Q: The target is the transcriptional regulator VspR from Vibrionales.

Target sequence: MNTIIKINAHMFNLLIENKMDDFSVIELRNALLSQDVSFTDKEEARQYVYRQLLSFEKNGWLTSLGKRRDKRYSITDKFRAQSFTPKSDEKVKASNCVGNIIEILVQEKKEHEAELAITLGEVEEYQSLLNRFPNDEEILLPLFDAAKERSAKLLGKVNALTNRLQVKNSKVSLC

Starting minibinder: SNEEEEARIYVEKGVKEGDKDAMQALYELVKENDPAIIDEQVPRLQAGAESPNRDIATLSLKILALHLQ

Predicted starting complex, target first:
Amino acid sequence: MNTIIKINAHMFNLLIENKMDDFSVIELRNALLSQDVSFTDKEEARQYVYRQLLSFEKNGWLTSLGKRRDKRYSITDKFRAQSFTPKSDEKVKASNCVGNIIEILVQEKKEHEAELAITLGEVEEYQSLLNRFPNDEEILLPLFDAAKERSAKLLGKVNALTNRLQVKNSKVSLC
Amino acid sequence: SNEEEEARIYVEKGVKEGDKDAMQALYELVKENDPAIIDEQVPRLQAGAESPNRDIATLSLKILALHLQ
């Protein structure tokens, strides 16, 4: 009797992947907000987490001590003995949409970084050629200037995406 | 830190005075240390990327790229 139980994907990530134990509702909510930018309202996130905690406590997977704000949840031996997998169904369209945007921006940043490495290599080679063959300046200088401008543009793109990715989405853009 | 002050000195020599050896030394320093050691120098390095001295412009771009990583 060692079946694999499907559980909420957020709870799987928080309790199994991040190994959270001995926590309050607020601590779990804050961890959820750090993990999934699709939650923009702290009270909605708290209610979502609280509903999951009630379900997990009912199943015997969590136990709690304390009252109200002092209530803390702990992983049970039943939970540790059970095999789990995250549900593959999407929680909501809004959550899925925000995740896709972050993935898109991460991928675009990586592409710009790769292009930057290439164009910096070009800048370096044209500079090397200009230093070694000054009589070729008429041909090489436009090539150097173009590579320099492309490098500067790519640096700006990477910086902008880095800045956006470092900002927590307090207001999720509705898709 | 000593690395932050060293970086400041190299930027001064490189960007203001056109010393490409100082800029090369700065590049190596940033490679081997926390990129944050040049946080305060970024505006000067951005100006260096616009330098008419191609050695300074090239090295400024390379150092700014390291800083983004």
């Amino acid at each position: 009797m060692n079946t694999i139980i499907k559980i909420n994907a957020h709870m799987f990530n928080l309790l199994i992947e991040n190994k959270m134990d001995d926590f309050s509702v607020i601590e779990l909510r804050n961890a959820l907000l750090s993990q999934d930018v699709s939650f923009t309202d702290k009270e909605e996130a708290r209610q979502y987490v609280y509903r999951q905690l009630l379900s997990f406590e009912k199943n015997g997977w969590l136990t709690s001590l304390g009252k109200r704000r002092d209530k803390r949840y702990s992983i049970t031996d039943k939970f540790r003995a059970q095999s789990f997998t995250p549900k593959s169904d999407e929680k909501v369209k809004a959550s899925n949409c925000v995740g896709n945007i972050i993935e898109i921006l991460v991928q675009e940043k990586k592409e710009h970084e790769a292009e930057l490495a290439i164009t910096l290599g070009e800048v370096e080679e044209y500079q090397s050629l200009l230093n070694r063959f000054p009589n070729d300046e008429e041909i090489l200088l436009p090539l150097f200037d173009a590579a320099k401008e492309r490098s500067a543009k790519l640096l700006g793109k990477v910086n902008a995406l880095t800045n956006r990715l470092q900002v927590k989405n307090s207001k999720v853009s509705l898709c | 830190s000593n690395e932050e002050e060293e970086a400041r000195i190299y930027v001064e020599k490189g960007v203001k005075e056109g010393d490409k050896d100082a800029m090369q030394a700065l590049y190596e320093l940033v490679k081997e240390n926390d990129p944050a050691i040049i946080d305060e120098q970024v505006p000067r390095l951005q100006a260096g990327a616009e330098s008419p001295n191609r050695d300074i412009a090239t090295l400024s771009l390379k150092i700014l790229a390291l800083h983004l990583q």

A: All structures and binding outcomes here are computed predictions, not measurements.

Q: If I introduce Leu68Tyr into the binder, does binding go down?

A: No, it is predicted to hold steady. On helix 4, tyrosine keeps leucine's contacts with target Leu155, Val158 and Asn159, and adds a hydrogen bond to Asn159 without evident benefit. The starting design remains the parent sequence.

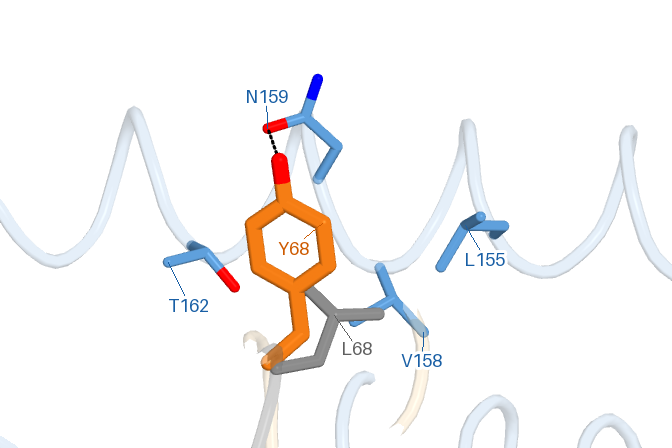
Leu68Tyr, with the old binder overlaid on the new pose, shows the old side chain in gray, the new in orange and target Leu155, Val158, Asn159 and Thr162 in blue. These views use one predicted model apiece and draw its polar contacts as dashes; the discussion ignores those that don't recur across predictions.

Q: How does the Leu68Ala mutant compare with the parent sequence?

A: It is predicted to bind better. Alanine only grazes the target residues that leucine rests against, so added contact doesn't explain the gain. A small side chain may let the helix settle more comfortably. Ala68 joins the parent sequence.

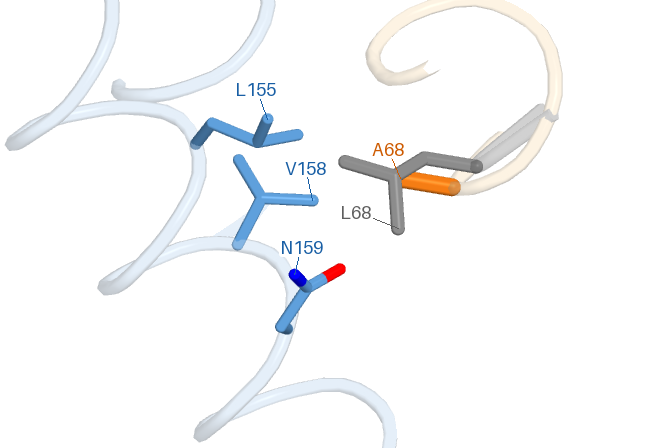
Leu68Ala beside target Leu155, Val158 and Asn159.

Q: Does Ala57Leu raise binding?

A: It doesn't; predicted binding is flat. Leucine reaches from helix 4 to lie against target Lys148, which alanine only brushes, but binder Leu61 loses its contact with that lysine. The effects may cancel, and Ala57 stays.

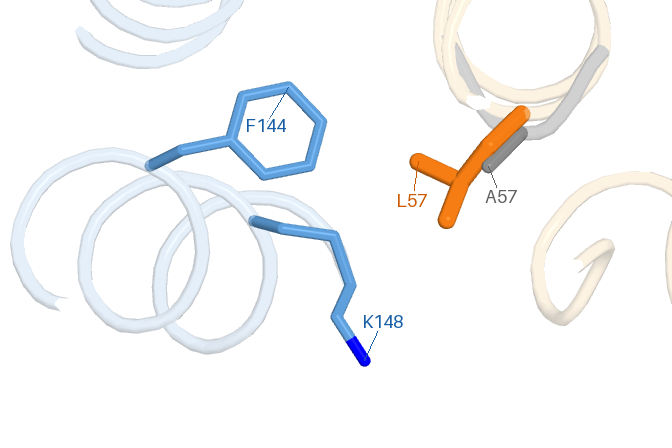
Ala57Leu near target Phe144 and Lys148.

Q: If I make Leu64Tyr, does binding drop?

A: Yes, modelled binding drops, so Leu64 stays. This helix 4 position still meets target Leu155, and hydrogen bonds form from tyrosine to target Asn159 and from binder Ala49's backbone to target Lys148. However, binder Ala65 loses contact with target Leu116, suggesting that the ring disturbs the neighbouring fit.

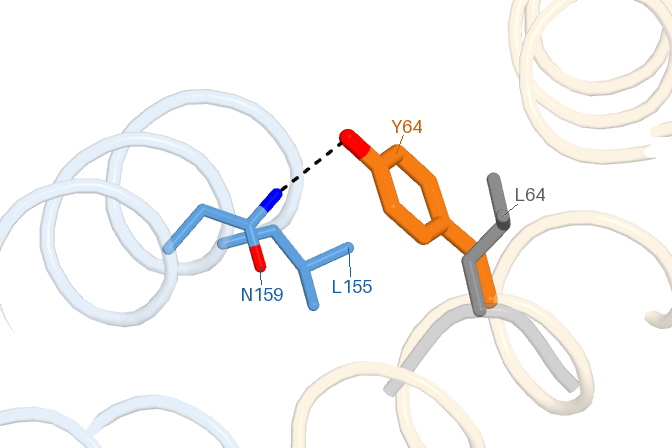
Leu64Tyr with target Leu155 and Asn159.

Q: Following Thr58Val, how does the binder compare with the parent sequence?

A: Its computed binding is better, and the mutation is kept. Threonine, on helix 4, touches target Val123 and hydrogen-bonds to Gln127. Valine replaces the hydroxyl with a methyl, giving up that bond and nestling against target Val123 and Phe144. This patch appears to prefer a nonpolar side chain.

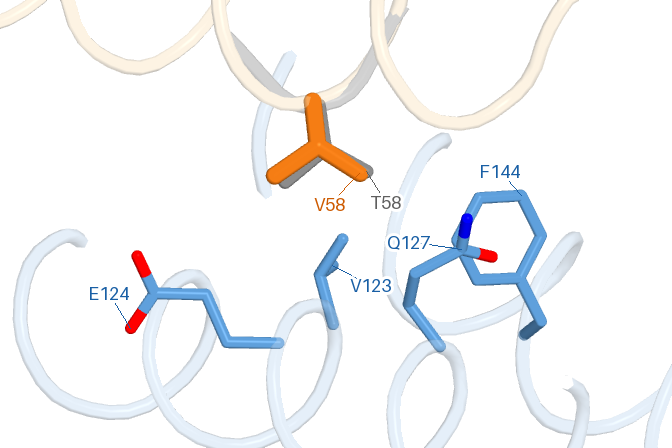
Thr58Val among target Val123, Glu124, Gln127 and Phe144.

Q: Say whether Arg54Tyr raises binding.

A: It doesn't; it lowers predicted binding. Arginine, on helix 4, lies along target Gln127, Leu130 and Phe144 and hydrogen-bonds to Gln127. Tyrosine gives up Gln127 for contact with target Leu141 and a hydrogen bond to Glu137. Elsewhere, binder Asp34 gains a salt bridge to target Arg46 but approaches the like-charged Glu43. Losing Gln127 may outweigh the gains, and Arg54 stays.

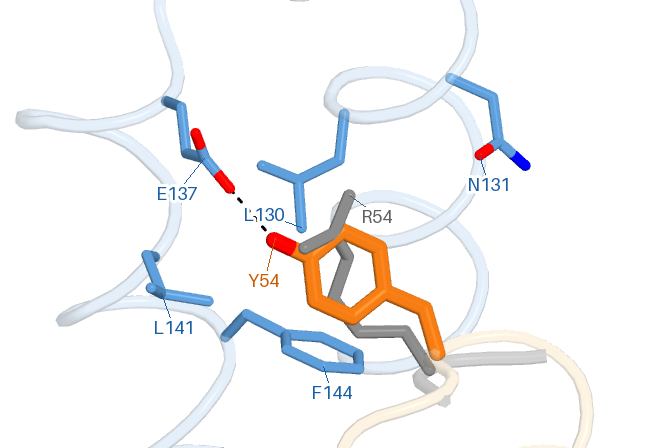
Arg54Tyr, with the old binder overlaid on the new pose, near target Leu130, Glu137, Leu141 and Phe144.

Q: Does binding go down with Glu50Asp?

A: No, it is expected to hold steady. Glutamate on helix 3 has no lasting target contact, and the shorter aspartate only skims target Lys148, so little changes. Glu50 stays.

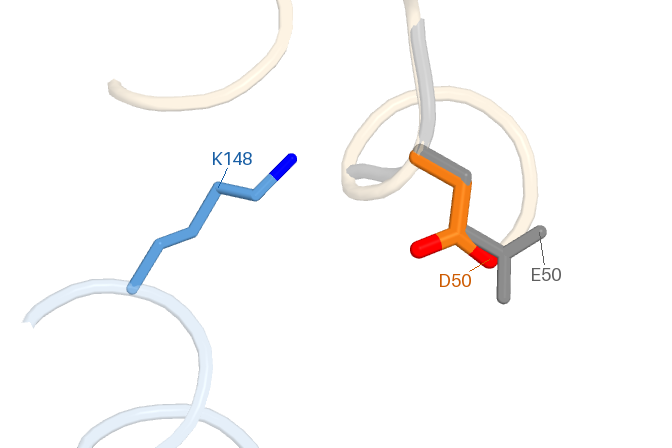
Glu50Asp beside target Lys148.

Q: How does Ala57Ser compare with the parent sequence?

A: It binds comparably in the predictions and isn't kept. Serine's hydroxyl turns a glancing contact with target Lys148 into a hydrogen bond, and binder Leu61 gains contact with target Ala152. The new bond may merely replace one with water.

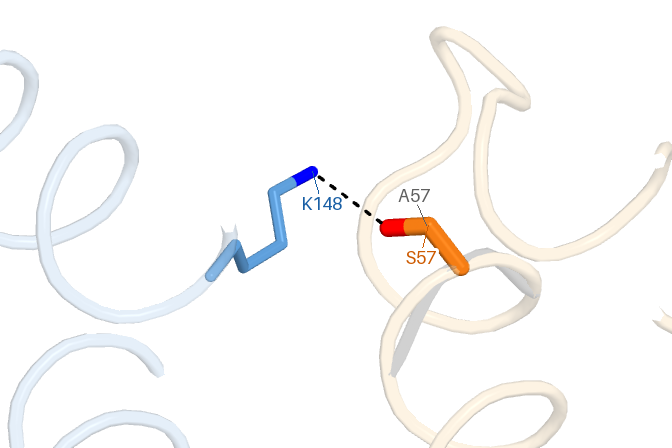
Ala57Ser, with the old binder overlaid on the new pose, beside target Lys148.

Q: Does Leu64Phe improve binding?

A: It doesn't; computed binding falls, and Leu64 stays. Phenylalanine still meets target Leu155, but binder Ala65 again loses target Leu116. Both aromatic mutants share that loss, which points to the ring's bulk more than to tyrosine's hydroxyl.

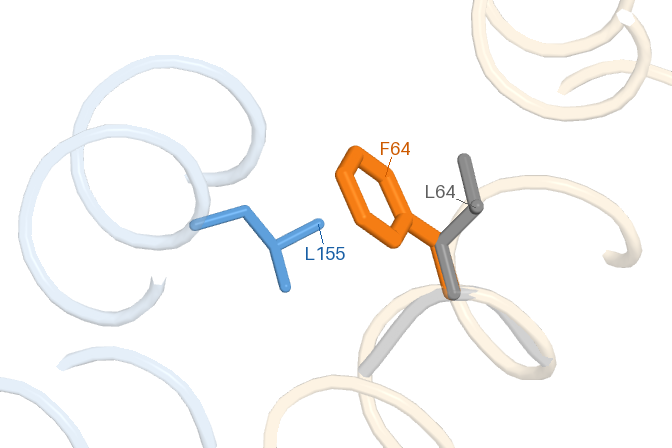
Leu64Phe next to target Leu155.

Q: If I introduce Arg54Glu, does binding fall?

A: Yes, it is predicted to fall. Glutamate keeps target Phe144, loses Gln127 and Leu130, and brings a negative charge near target Asp145. Lost contacts and repulsion probably both matter, even though binder Leu61 picks up target Ala152. Arg54 stays.

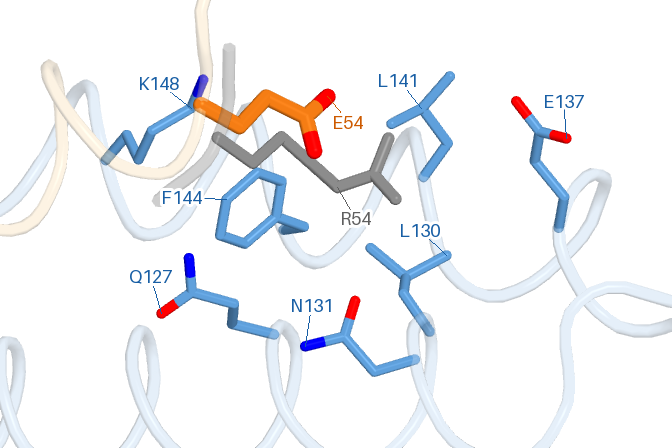
Arg54Glu among target Gln127, Leu130, Phe144 and their neighbours.

Q: Following Ala49Ile, how does binding compare?

A: The mutant is predicted to bind better and becomes the parent sequence. Alanine on helix 3 hardly reaches target Lys148, whereas isoleucine presses against it and hydrogen-bonds to it through the backbone. Binder Leu61 also gains target Ser151 and Ala152. The larger nonpolar side chain plausibly suits the lysine's long hydrocarbon stem.

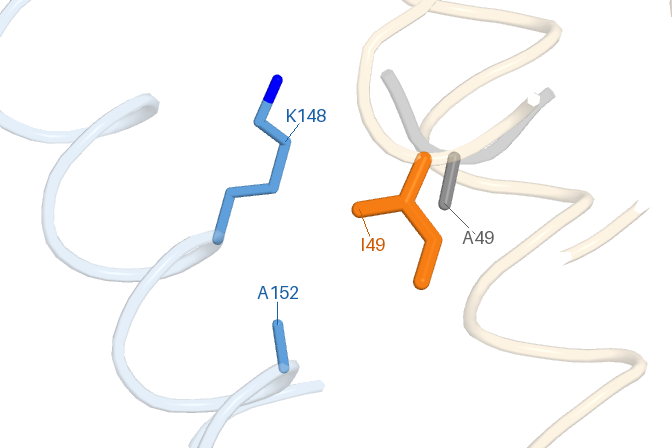
Ala49Ile with target Lys148 and Ala152.

Q: Say whether Glu50Arg raises binding.

A: It doesn't; modelled binding is flat. Glutamate now brushes target Lys148, while arginine makes no persistent contact. Charge seems to matter little at this peripheral position, and Glu50 stays.

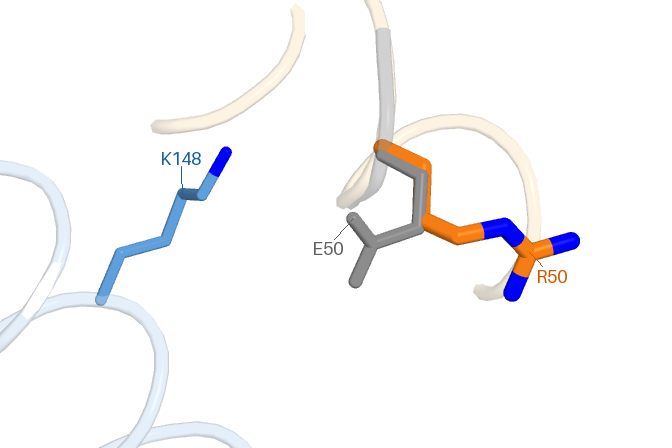
Glu50Arg near target Lys148.

Q: Does Glu3Leu weaken binding?

A: No, predicted binding holds steady. Neither side chain engages the target from this spot on helix 1, which probably explains why. The parent sequence is unchanged.

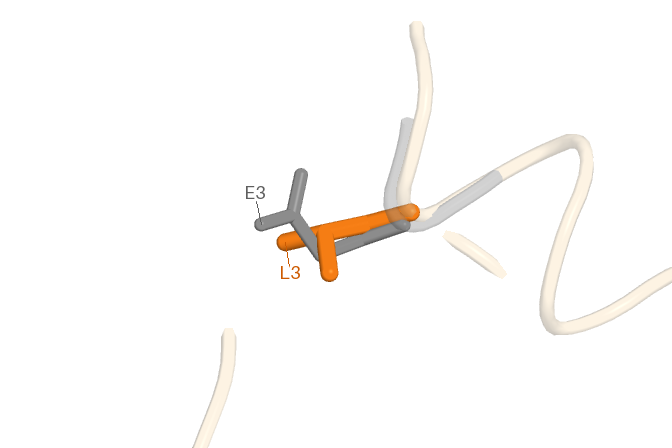
Glu3Leu, with no target residue close enough to draw.

Q: How does Ala57Gln compare with the parent sequence?

A: Its expected binding is comparable, so Ala57 stays. Unlike alanine, glutamine both rests on target Lys148 and hydrogen-bonds to it. As with leucine and serine, closer contact from this position brings no clear advantage.

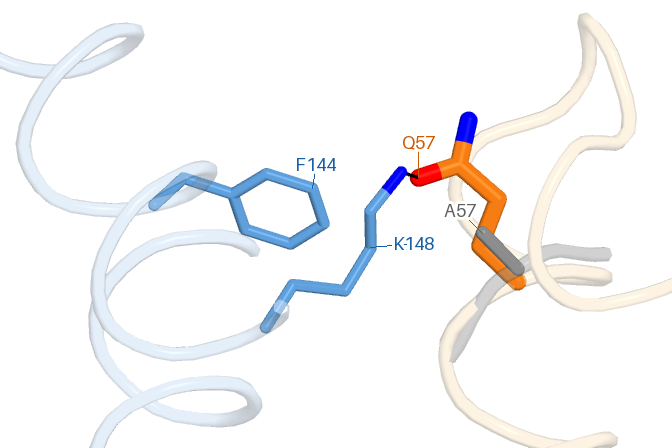
Ala57Gln beside target Phe144 and Lys148.

Q: Does Gln69Arg strengthen binding?

A: It doesn't; computed binding is level. Glutamine at the binder's tail grazes target Glu113, and arginine grazes both that residue and target Lys109 without forming a salt bridge. The chain end may be too mobile to hold one. Gln69 stays.

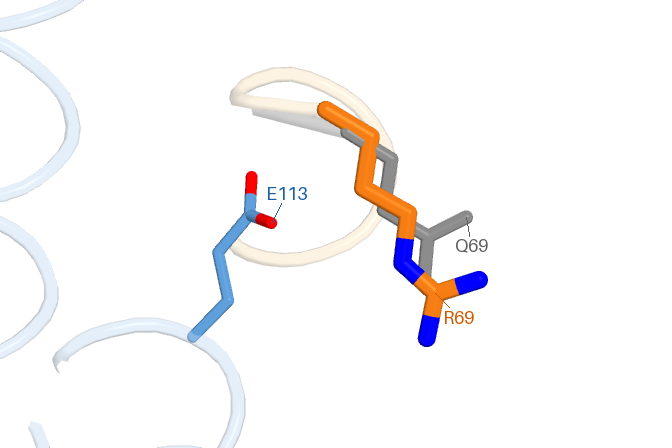
Gln69Arg near target Glu113.

Q: If I make Ser60Ala, does binding go down?

A: No, it holds steady in the predictions. Although this position is on helix 4, neither residue makes a stable target contact, so the hydroxyl appears dispensable. Ser60 stays.

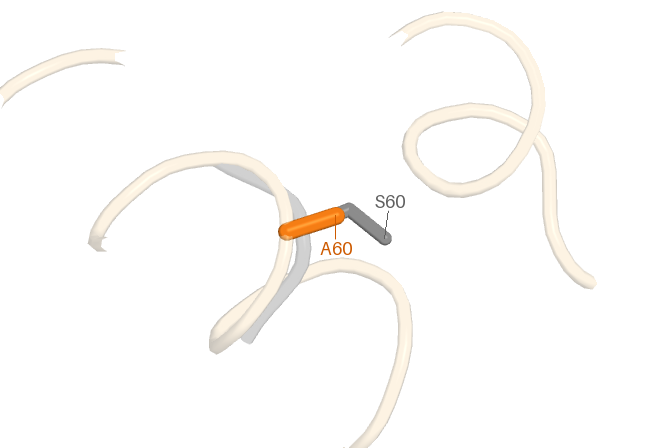
Ser60Ala, with no target residue near enough to show.

Q: Following Arg54Ser, how does the binder compare with the parent sequence?

A: It is predicted to bind worse, so Arg54 stays. Serine keeps the hydrogen bond to target Gln127 and the contact with Phe144, but no longer lies against Gln127 or Leu130. Binder Ile49 also loses its backbone bond to target Lys148. Bonding to Gln127 thus seems insufficient; every replacement tried lacks both arginine's positive charge and its packing along that residue.

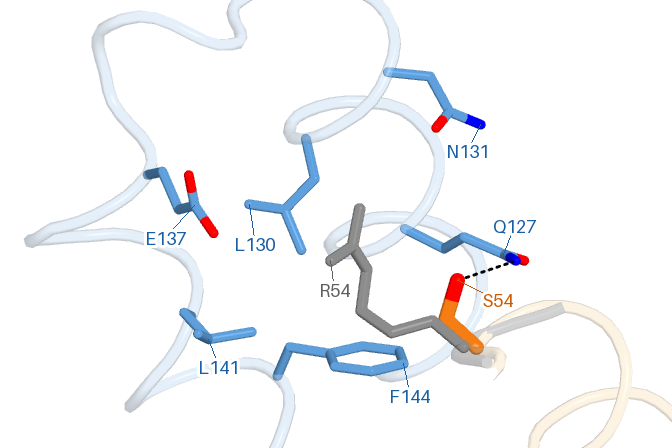
Arg54Ser among target Gln127, Leu130, Phe144 and their neighbours.

Q: Which design ranks best overall?

A: The one carrying Ala49Ile, Thr58Val and Leu68Ala. It is predicted to bind far better than the start, and its interface is modelled with confidence.

Its sequence: SNEEEEARIYVEKGVKEGDKDAMQALYELVKENDPAIIDEQVPRLQAGIESPNRDIAVLSLKILALHAQ

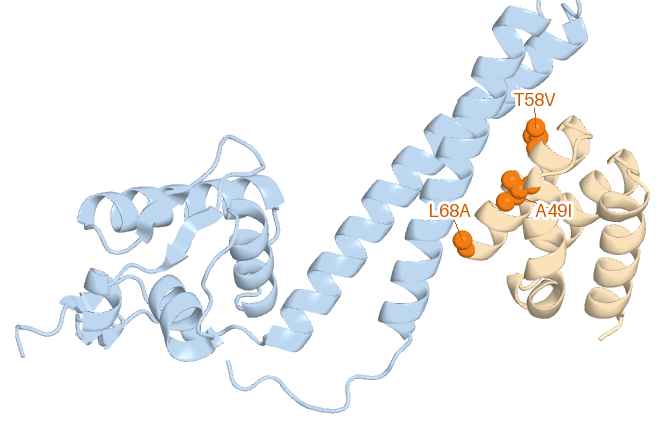
The whole complex, with the target pale blue, the binder pale orange and the side chains that differ from the start as orange spheres.

Q: What does this target want from a binder?

A: The predictions favor an interface carried by binder helix 4, with help from helix 3. They prefer nonpolar side chains at binder positions 58 and 49: valine against target Val123 and Phe144, and isoleucine against target Lys148. They also favor long, positive Arg54 across target Gln127, Leu130 and Phe144, aliphatic Leu64 on target Leu155, and a small residue at binder position 68.

Binder Asp55 hydrogen-bonds to target Gln127, binder Leu61 covers target Lys148, Ser151 and Ala152, and binder Lys62 forms a salt bridge with target Glu124, though no mutant tests these positions.

The predictions argue against aromatic rings at binder position 64 and against tyrosine, glutamate or serine at 54. The mutations tried at 3, 50, 57, 60 and 69 make little predicted difference, even when they add a hydrogen bond.